Our target is the human protein FAM3C: QVFEIKMDASLGNLFARSALDTAARSTKPPRYKCGISKACPEKHFAFKMASGAANVVGPKICLEDNVLMSGVKNNVGRGINVALANGKTGEVLDTKYFDMWGGDVAPFIEFLKAIQDGTIVLMGTYDDGATKLNDEARRLIADLGSTSITNLGFRDNWVFCGGKGIKTKSPFEQHIKNNKDTNKYEGWPEVVEMEGCIPQKQD

And here is the nanobody we start from: QWQLVESGGGLVQAGGSLRLSCTASGFTVSKHPMGWYRQTAGNEREWVAFILRRGDTIYADSVKGRFTISRDNAKNTVYLQMNSLKPEDTAVYYCAAYDADTYKLSWGQGTPVTVSS

Modelled complex:
Amino acid sequence: QVFEIKMDASLGNLFARSALDTAARSTKPPRYKCGISKACPEKHFAFKMASGAANVVGPKICLEDNVLMSGVKNNVGRGINVALANGKTGEVLDTKYFDMWGGDVAPFIEFLKAIQDGTIVLMGTYDDGATKLNDEARRLIADLGSTSITNLGFRDNWVFCGGKGIKTKSPFEQHIKNNKDTNKYEGWPEVVEMEGCIPQKQD
Amino acid sequence: QWQLVESGGGLVQAGGSLRLSCTASGFTVSKHPMGWYRQTAGNEREWVAFILRRGDTIYADSVKGRFTISRDNAKNTVYLQMNSLKPEDTAVYYCAAYDADTYKLSWGQGTPVTVSS
């Protein structure tokens, strides 16, 4: 069965024109949550996220106009950066990073196992997210809906939004391989960005 | 202990140029990645440009080709040359110093830039 999130581009264009007409009279264009390109439908959470750029610009994770993790907040670090939110309410539950170059994967595995059913999970790489990953950590992340985690390599850039208890693969995942012939930065690929609307968990 | 002091901000017409300066004390700019961020009202600071320890530079897509980051190690100073300025470049510009061991940023006080149409 094909999972389809209907992003109505034609209605977005019509509503964007109406919103722009109103904003022109107010002298400012409308601003959507997290700076995304359009408003989300009802019962959805807006998000925008980016991986780190090289080893100096940190990842950024925003949910419902709340910047959860960023270099500016000084709560990001080398490896995999994770934000957790309640799938029904969007309330932030935790933010944490795990150094996958020089750190230990065991605390990351413990963290992943402890995620409660119905939790939104947002992840982004910074510098290197793969060197310390093992098969168990990759399997736990794949269970959150990731397709790309099995192929995440040294200094790849990756952003992902999934959920604990998800039954299908997440549509919110972007992955750029580290490749010396195509890298935008010396030693790292270009930053990867992603935005979208996460359906709120229903009872 | 680390101090960063920005200067050079001001009012400029669209299409014009400004050069921002950031003088550091308490550390050596060539031993740390150094960068610039900017902030508009109601938004988090956004990354603009970095110069790495070896001198390599990286830029946000919105400024690439128009802005140039550089440094003068003898003056312990980092510069942002901003050309072909647009009203969208209006912001407070912050110098940032990066501790690559902790992945933490230290900030200057900011210097406002206004680009009029």

Let's walk across the site, numbering each chain sequentially rather than by an antibody scheme. The target's V56 and V57 form a hydrophobic patch on a loop, covered by the binder's P33, W47, F50, L52 and Y98. Nearby, the binder's CDR3 sets Y103 against the target's R78 and Y126, with a hydrogen bond to D127. The binder's framework joins in too: Y37 and W107 meet the target's V72, while E44 and D61 form salt bridges with the target's K60 and K184, respectively.

Every structure here, and every gain, loss or tie, is computed rather than measured. Each design is made from the best one so far, which I call the parent sequence, and the swaps are always in the binder.

We begin with K31->S + L52->M + D99->H, and the modelled interface is slightly more stable. In CDR2, methionine lies against the target's V56 just as leucine does. Positions 31 and 99, in CDR1 and CDR3, make no lasting contact before or after. The contacts don't explain the small gain, but all three swaps enter the parent sequence.

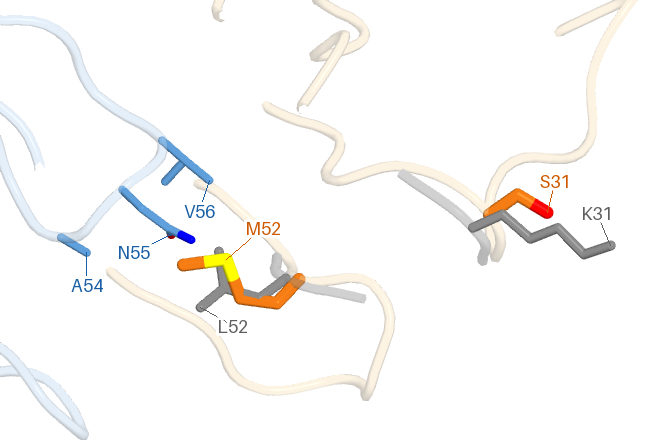
Here are L52->M and K31->S, old side chains in gray and new in orange, with the target's A54, N55 and V56 in blue. The close-ups each come from a single predicted structure, whose polar contacts are dashed; the discussion ignores those that don't recur across predictions.

The F50->T + L105->I design is predicted to associate more readily than its parent. The smaller threonine in CDR2 keeps the target's V57 and lets go of V56, while isoleucine in CDR3 only grazes the target's G71. Elsewhere, the binder's R54 gains a salt bridge to the target's E186. That may outweigh the lost packing, though we can't credit either swap alone. We carry both forward.

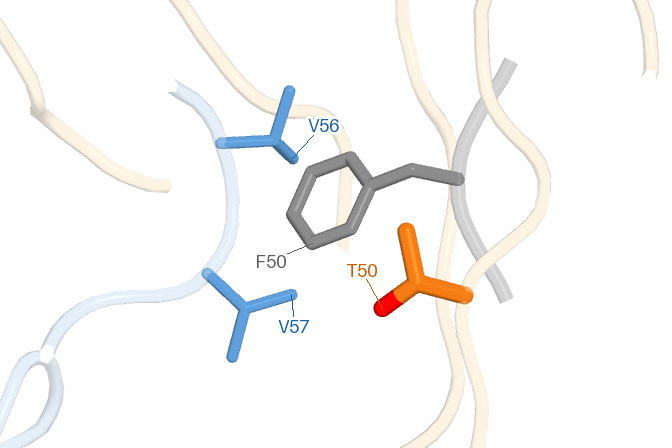
This is F50->T beside the target's V56 and V57.

Under P33->W + I58->M, we expect the interface to become weaker. The binder sits differently: tryptophan in CDR1 reaches the target's L11 as well as the valine patch, and position 58 in CDR2 leaves the target's Y185 for D8, L11 and G12. Perhaps the original fit has no room for so large a ring, or perhaps it depends on the isoleucine. The parent sequence stays.

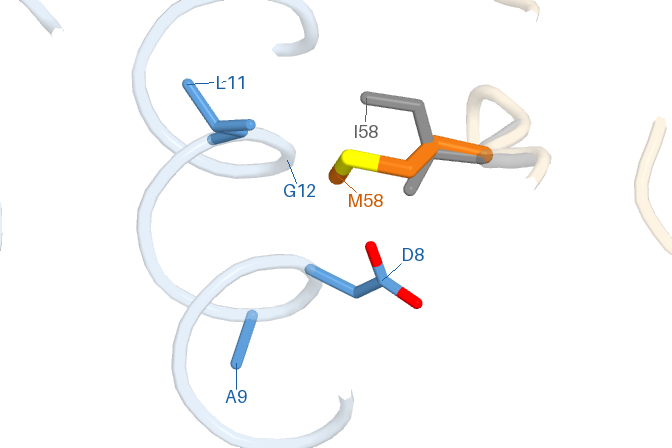
We see I58->M near the target's D8, L11 and G12, with the old binder laid onto the new pose.

After M52->Y + I58->Y + Y103->F, the computed interface is less stable. Phenylalanine keeps the packing on the target's N55, R78 and Y126, but has no hydroxyl to bond with D127. Both new tyrosines reach the target's G187, and as the binder shifts, its Y37 and W47 come away from the target's V72 and V57. Any of these losses could contribute, and we keep none of the swaps.

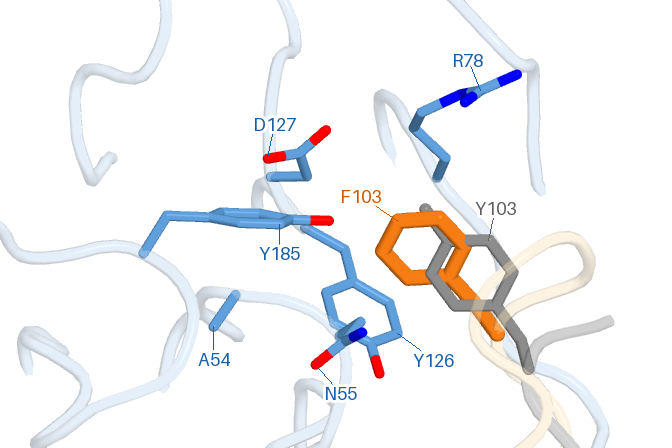
Around Y103->F are target residues including N55, R78, Y126 and D127.

With T50->Y + R54->L + Y103->H, the binder is predicted to associate far less readily. It has no reliable placement, so we can only reason from what it gives up. Leucine cannot form arginine's salt bridge to the target's E186, and histidine is shorter than tyrosine, so it may fall short of the target's D127. This design can't separate those effects from the added bulk at position 50.

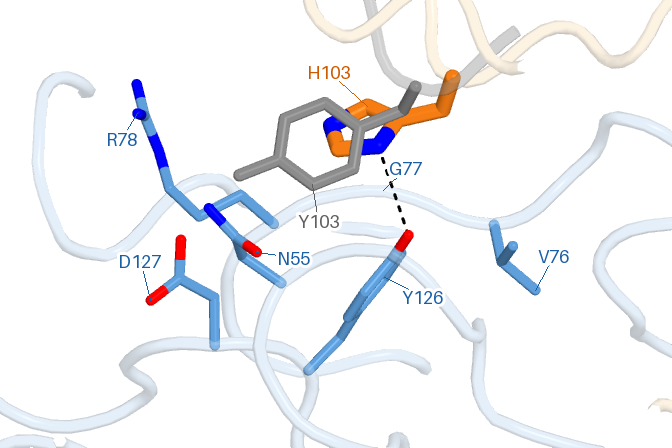
Here Y103->H appears with the target's N55, R78, Y126 and D127.

Under T50->L + D56->M + Y103->Q, the modelled interface becomes far weaker, and again the binder's position is uncertain. In the parent sequence, T50 rests on the target's V57, and D56 only skims the target's loop from K184 to E186. Y103 is much more involved, so I suspect the loss of its ring, since glutamine can hydrogen-bond but offers no aromatic face.

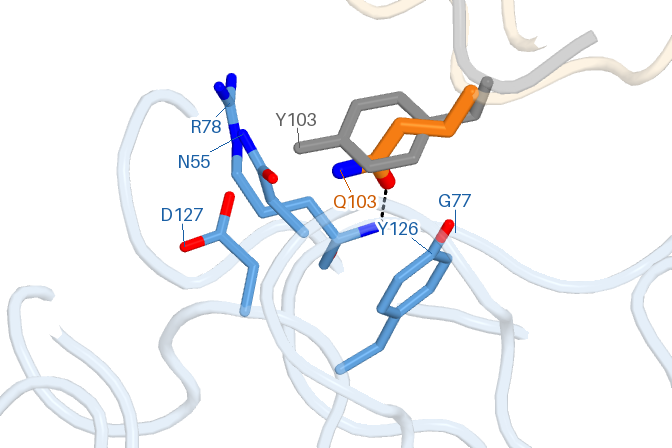
This view shows Y103->Q with the target's N55, G77, R78, Y126 and D127.

The interface after D56->I + Y103->V is predicted to be far less stable. There is no trustworthy structure to inspect, but valine has neither tyrosine's reach nor its hydroxyl. That suggests hydrophobicity alone won't do beside the target's Y126 and D127, although the swap at 56 may share the blame.

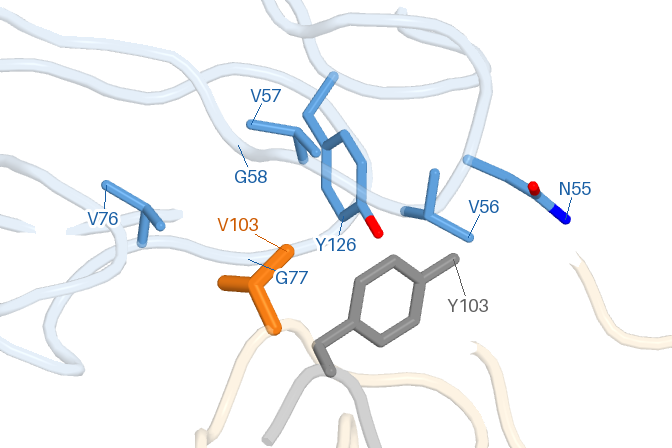
Here is Y103->V, with target residues including N55, V76, G77 and Y126.

Now take Y103->P alone, which we expect to associate far less readily than the parent sequence. No clear binding arrangement emerges, and this time a single swap is responsible. Proline removes the aromatic ring and the bond to the target's D127, and it may also distort CDR3. Taken with the histidine, glutamine and valine designs, it points to Y103 as an anchor, and the tyrosine stays.

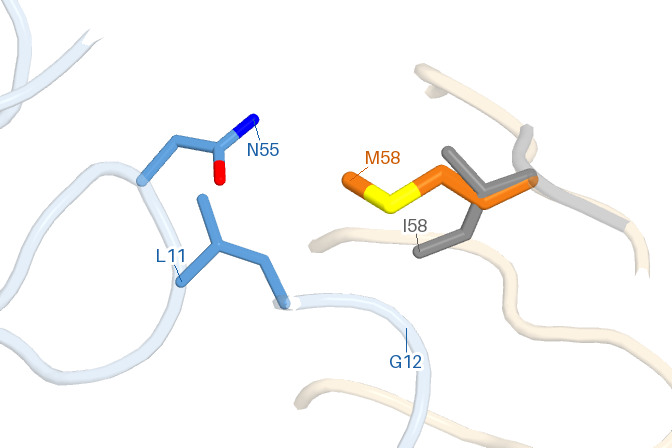
Y103->P is drawn with the target's N55, R78, Y126 and D127.

Under R54->H + I105->A, the computed interface becomes far weaker, with no dependable placement of the binder. Histidine is mostly uncharged, making it a poor substitute for arginine opposite the target's E186. The parent's I105 only brushes the target's G71, but its bulk might help hold CDR3 in shape. We can't tell which matters more, and we leave both swaps behind.

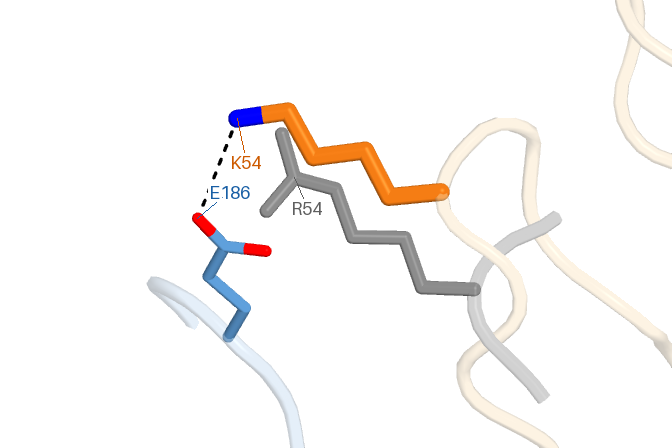
We see I105->A by the target's G71 and N74, with the old binder superimposed on the new pose.

After R54->Y + I58->M + Y98->L, the modelled interface is less stable. The binder docks in another way: position 54 moves from the target's E186 to R78, position 58 from its Y185 to L11 and G12, and position 98 from the valine patch to its L14. Both designs carrying I58->M have now relocated, which is suggestive, though neither tests that swap alone.

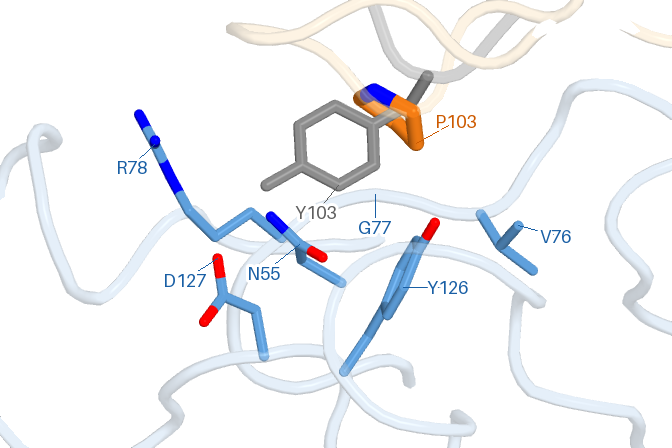
This is I58->M with the target's L11, G12 and N55, the old binder overlaid on the new pose.

The R54->K design probably associates less readily, though the prediction leaves some doubt. Lysine keeps the salt bridge to the target's E186 but loses arginine's packing against it, and the binder's T50 slides from the target's V57 to V56. Arginine's broad, flat tip may suit this arrangement better than charge alone. We stay with the parent sequence.

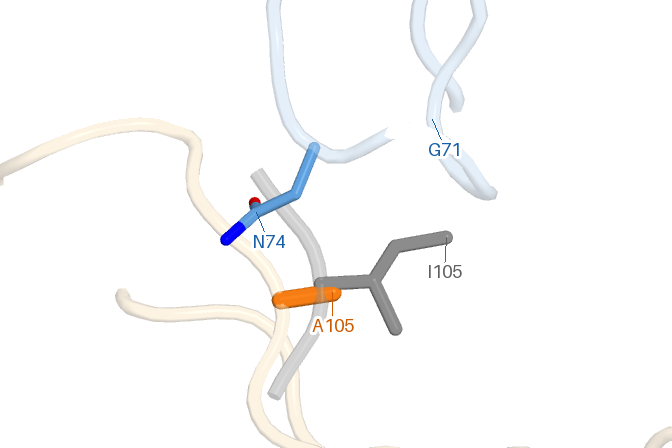
Here R54->K faces the target's E186.

Under M52->Y by itself, the interface is expected to become weaker. Tyrosine keeps the target's V56 and adds A54 and Y185. But the binder's T50 loses the target's V57, and its D56 ends up near the target's E186, acid beside acid. My reading is that the rigid ring disturbs its neighbours where flexible methionine adapts, so touching more of the target needn't help.

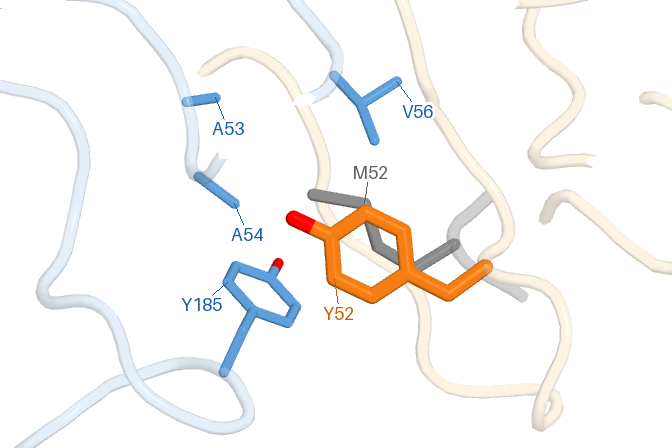
M52->Y is shown among the target's A53, A54, V56 and Y185.

After T50->F + D56->S, the computed interface is about as stable as before. Phenylalanine covers the target's V56 as well as V57, and serine turns a glancing contact into a hydrogen bond with the target's E186. Meanwhile, the binder's R54 loses its salt bridge to that glutamate. The changes may simply cancel, and the parent sequence stands.

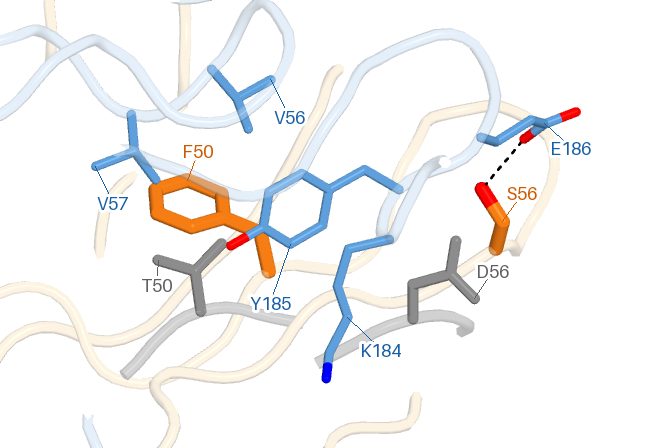
Here is T50->F + D56->S with the target's V56, V57, K184, Y185 and E186.

The Y98->Q design is predicted to associate far more readily than its parent. In CDR3, tyrosine lies on the target's V56 and V57, whereas glutamine hydrogen-bonds to the target's N55 backbone and to Y126. The binder shifts, its D61 pairing with the target's K184 as its R54 releases the target's E186.

Notice that tyrosine makes these same hydrogen bonds in the starting design, so their presence alone can't be the whole story. The slimmer, flexible amide plausibly makes them while letting the surrounding surfaces fit better. This becomes our parent sequence.

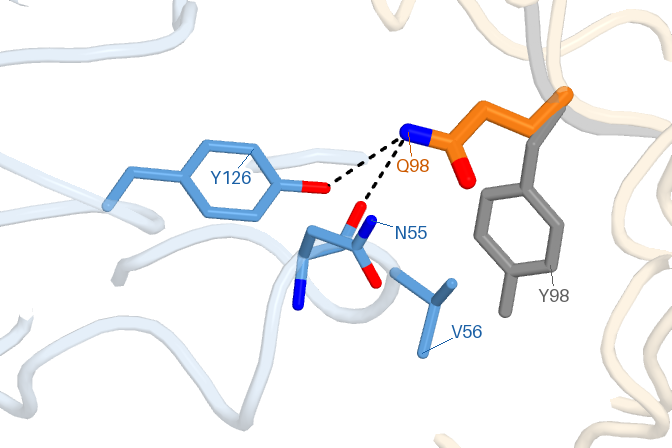
We see Y98->Q with the target's N55, V56 and Y126, the old binder laid onto the new pose.

Under T50->Y, the modelled interface becomes neither stronger nor weaker. Threonine now rests on the target's V56; tyrosine covers V57 too and bonds to the V56 backbone. The binder moves, however, and its E44 loses touch with the target's V67. Position 50 seems to accept a large ring in this parent without profiting from it, so we keep threonine.

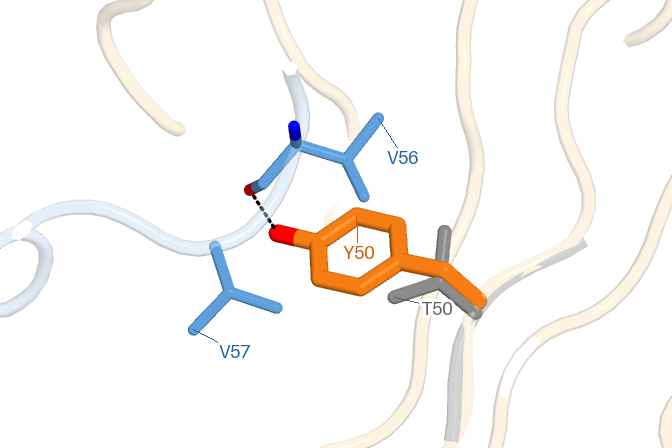
This view places T50->Y beside the target's V56 and V57.

The interface after T50->F + R54->G is predicted to be about as stable as before. Phenylalanine again spans both target valines, while position 54 makes no persistent contact as either arginine or glycine. With its salt bridge already gone, the arginine appears dispensable, which reminds us that a residue's value can depend on how the binder sits. The parent is unchanged.

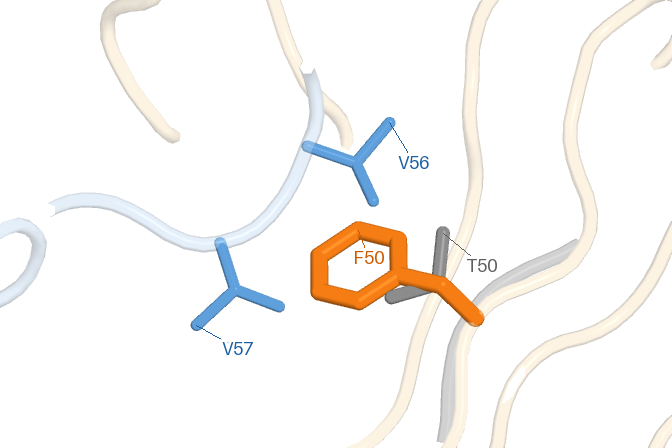
Here T50->F appears with the target's V56 and V57.

With D56->R + K104->S, we expect the binder to associate about as readily as its parent. Arginine replaces a likely repulsion from the target's E186 with a salt bridge, and also leans on Y185. But serine gives up lysine's hydrogen bond to the target's N74 backbone, and the binder's Q98 loses its bond to the target's Y126. A gain may be offsetting a loss, and neither swap is kept.

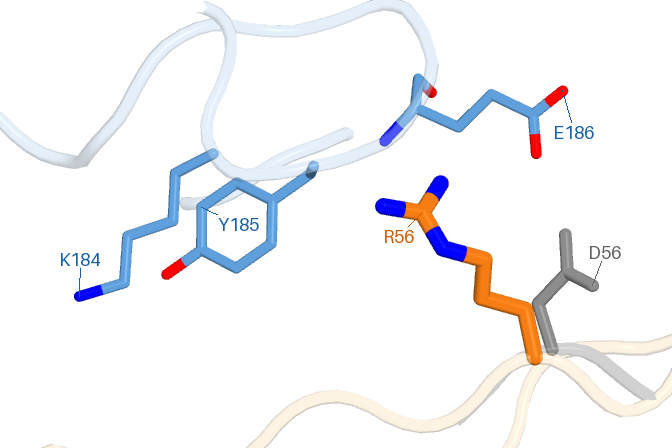
D56->R is drawn alongside the target's K184, Y185 and E186.

Under I58->N, the computed interface becomes far weaker. Isoleucine bridges the target's V56 and Y185, whereas asparagine keeps only Y185. The binder shifts, and its D61 loses the salt bridge to the target's K184. The two side chains are similar in size, so the likely problem is a polar amide in a spot that suits a branched hydrocarbon.

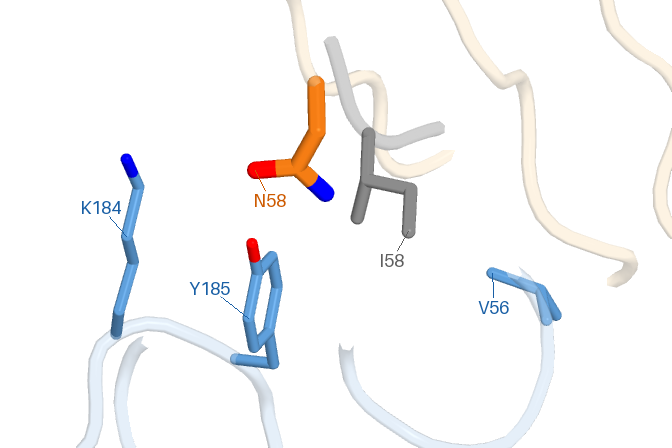
This is I58->N with the target's V56, K184 and Y185.

So the best design overall is the one that introduces Y98->Q. It carries K31->S + F50->T + L52->M + Y98->Q + D99->H + L105->I and is predicted to bind far better than the start, through a confidently modelled interface.

Here is its sequence: QWQLVESGGGLVQAGGSLRLSCTASGFTVSSHPMGWYRQTAGNEREWVATIMRRGDTIYADSVKGRFTISRDNAKNTVYLQMNSLKPEDTAVYYCAAQHADTYKISWGQGTPVTVSS

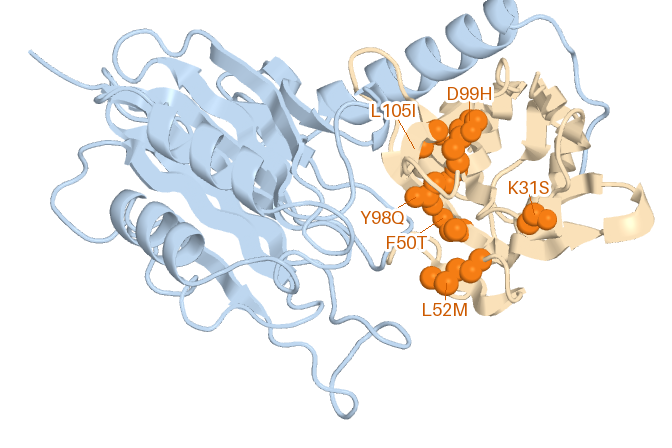
The whole complex shows the target in pale blue and the binder in pale orange, with side chains that differ from the start as orange spheres.

What, then, does FAM3C want from a binder? In CDR3, the predictions favor glutamine at 98, bonding to the target's N55 backbone and Y126, and tyrosine at 103, with its ring against the target's R78 and Y126 and its hydroxyl available to D127. In CDR2, they favor hydrophobic isoleucine at 58, between the target's V56 and Y185, and flexible methionine over tyrosine at 52.

Around that core, the favored design keeps P33 and W47 on the target's valine patch, Y37 and W107 on the target's V72, and K104 and I105 along the target's N74. Its acidic E44 and D61 meet the target's K60 and K184. The evidence for these is mainly structural, since none is swapped alone.

Once Q98 is in place, there appears to be freedom at binder position 50, which accepts threonine or an aromatic ring, and probably at 54 and 56. What the predictions advise against is removing the tyrosine at 103, putting a polar side chain at 58, crowding 52, or adding contacts at the price of moving the binder off the valine patch and its polar rim.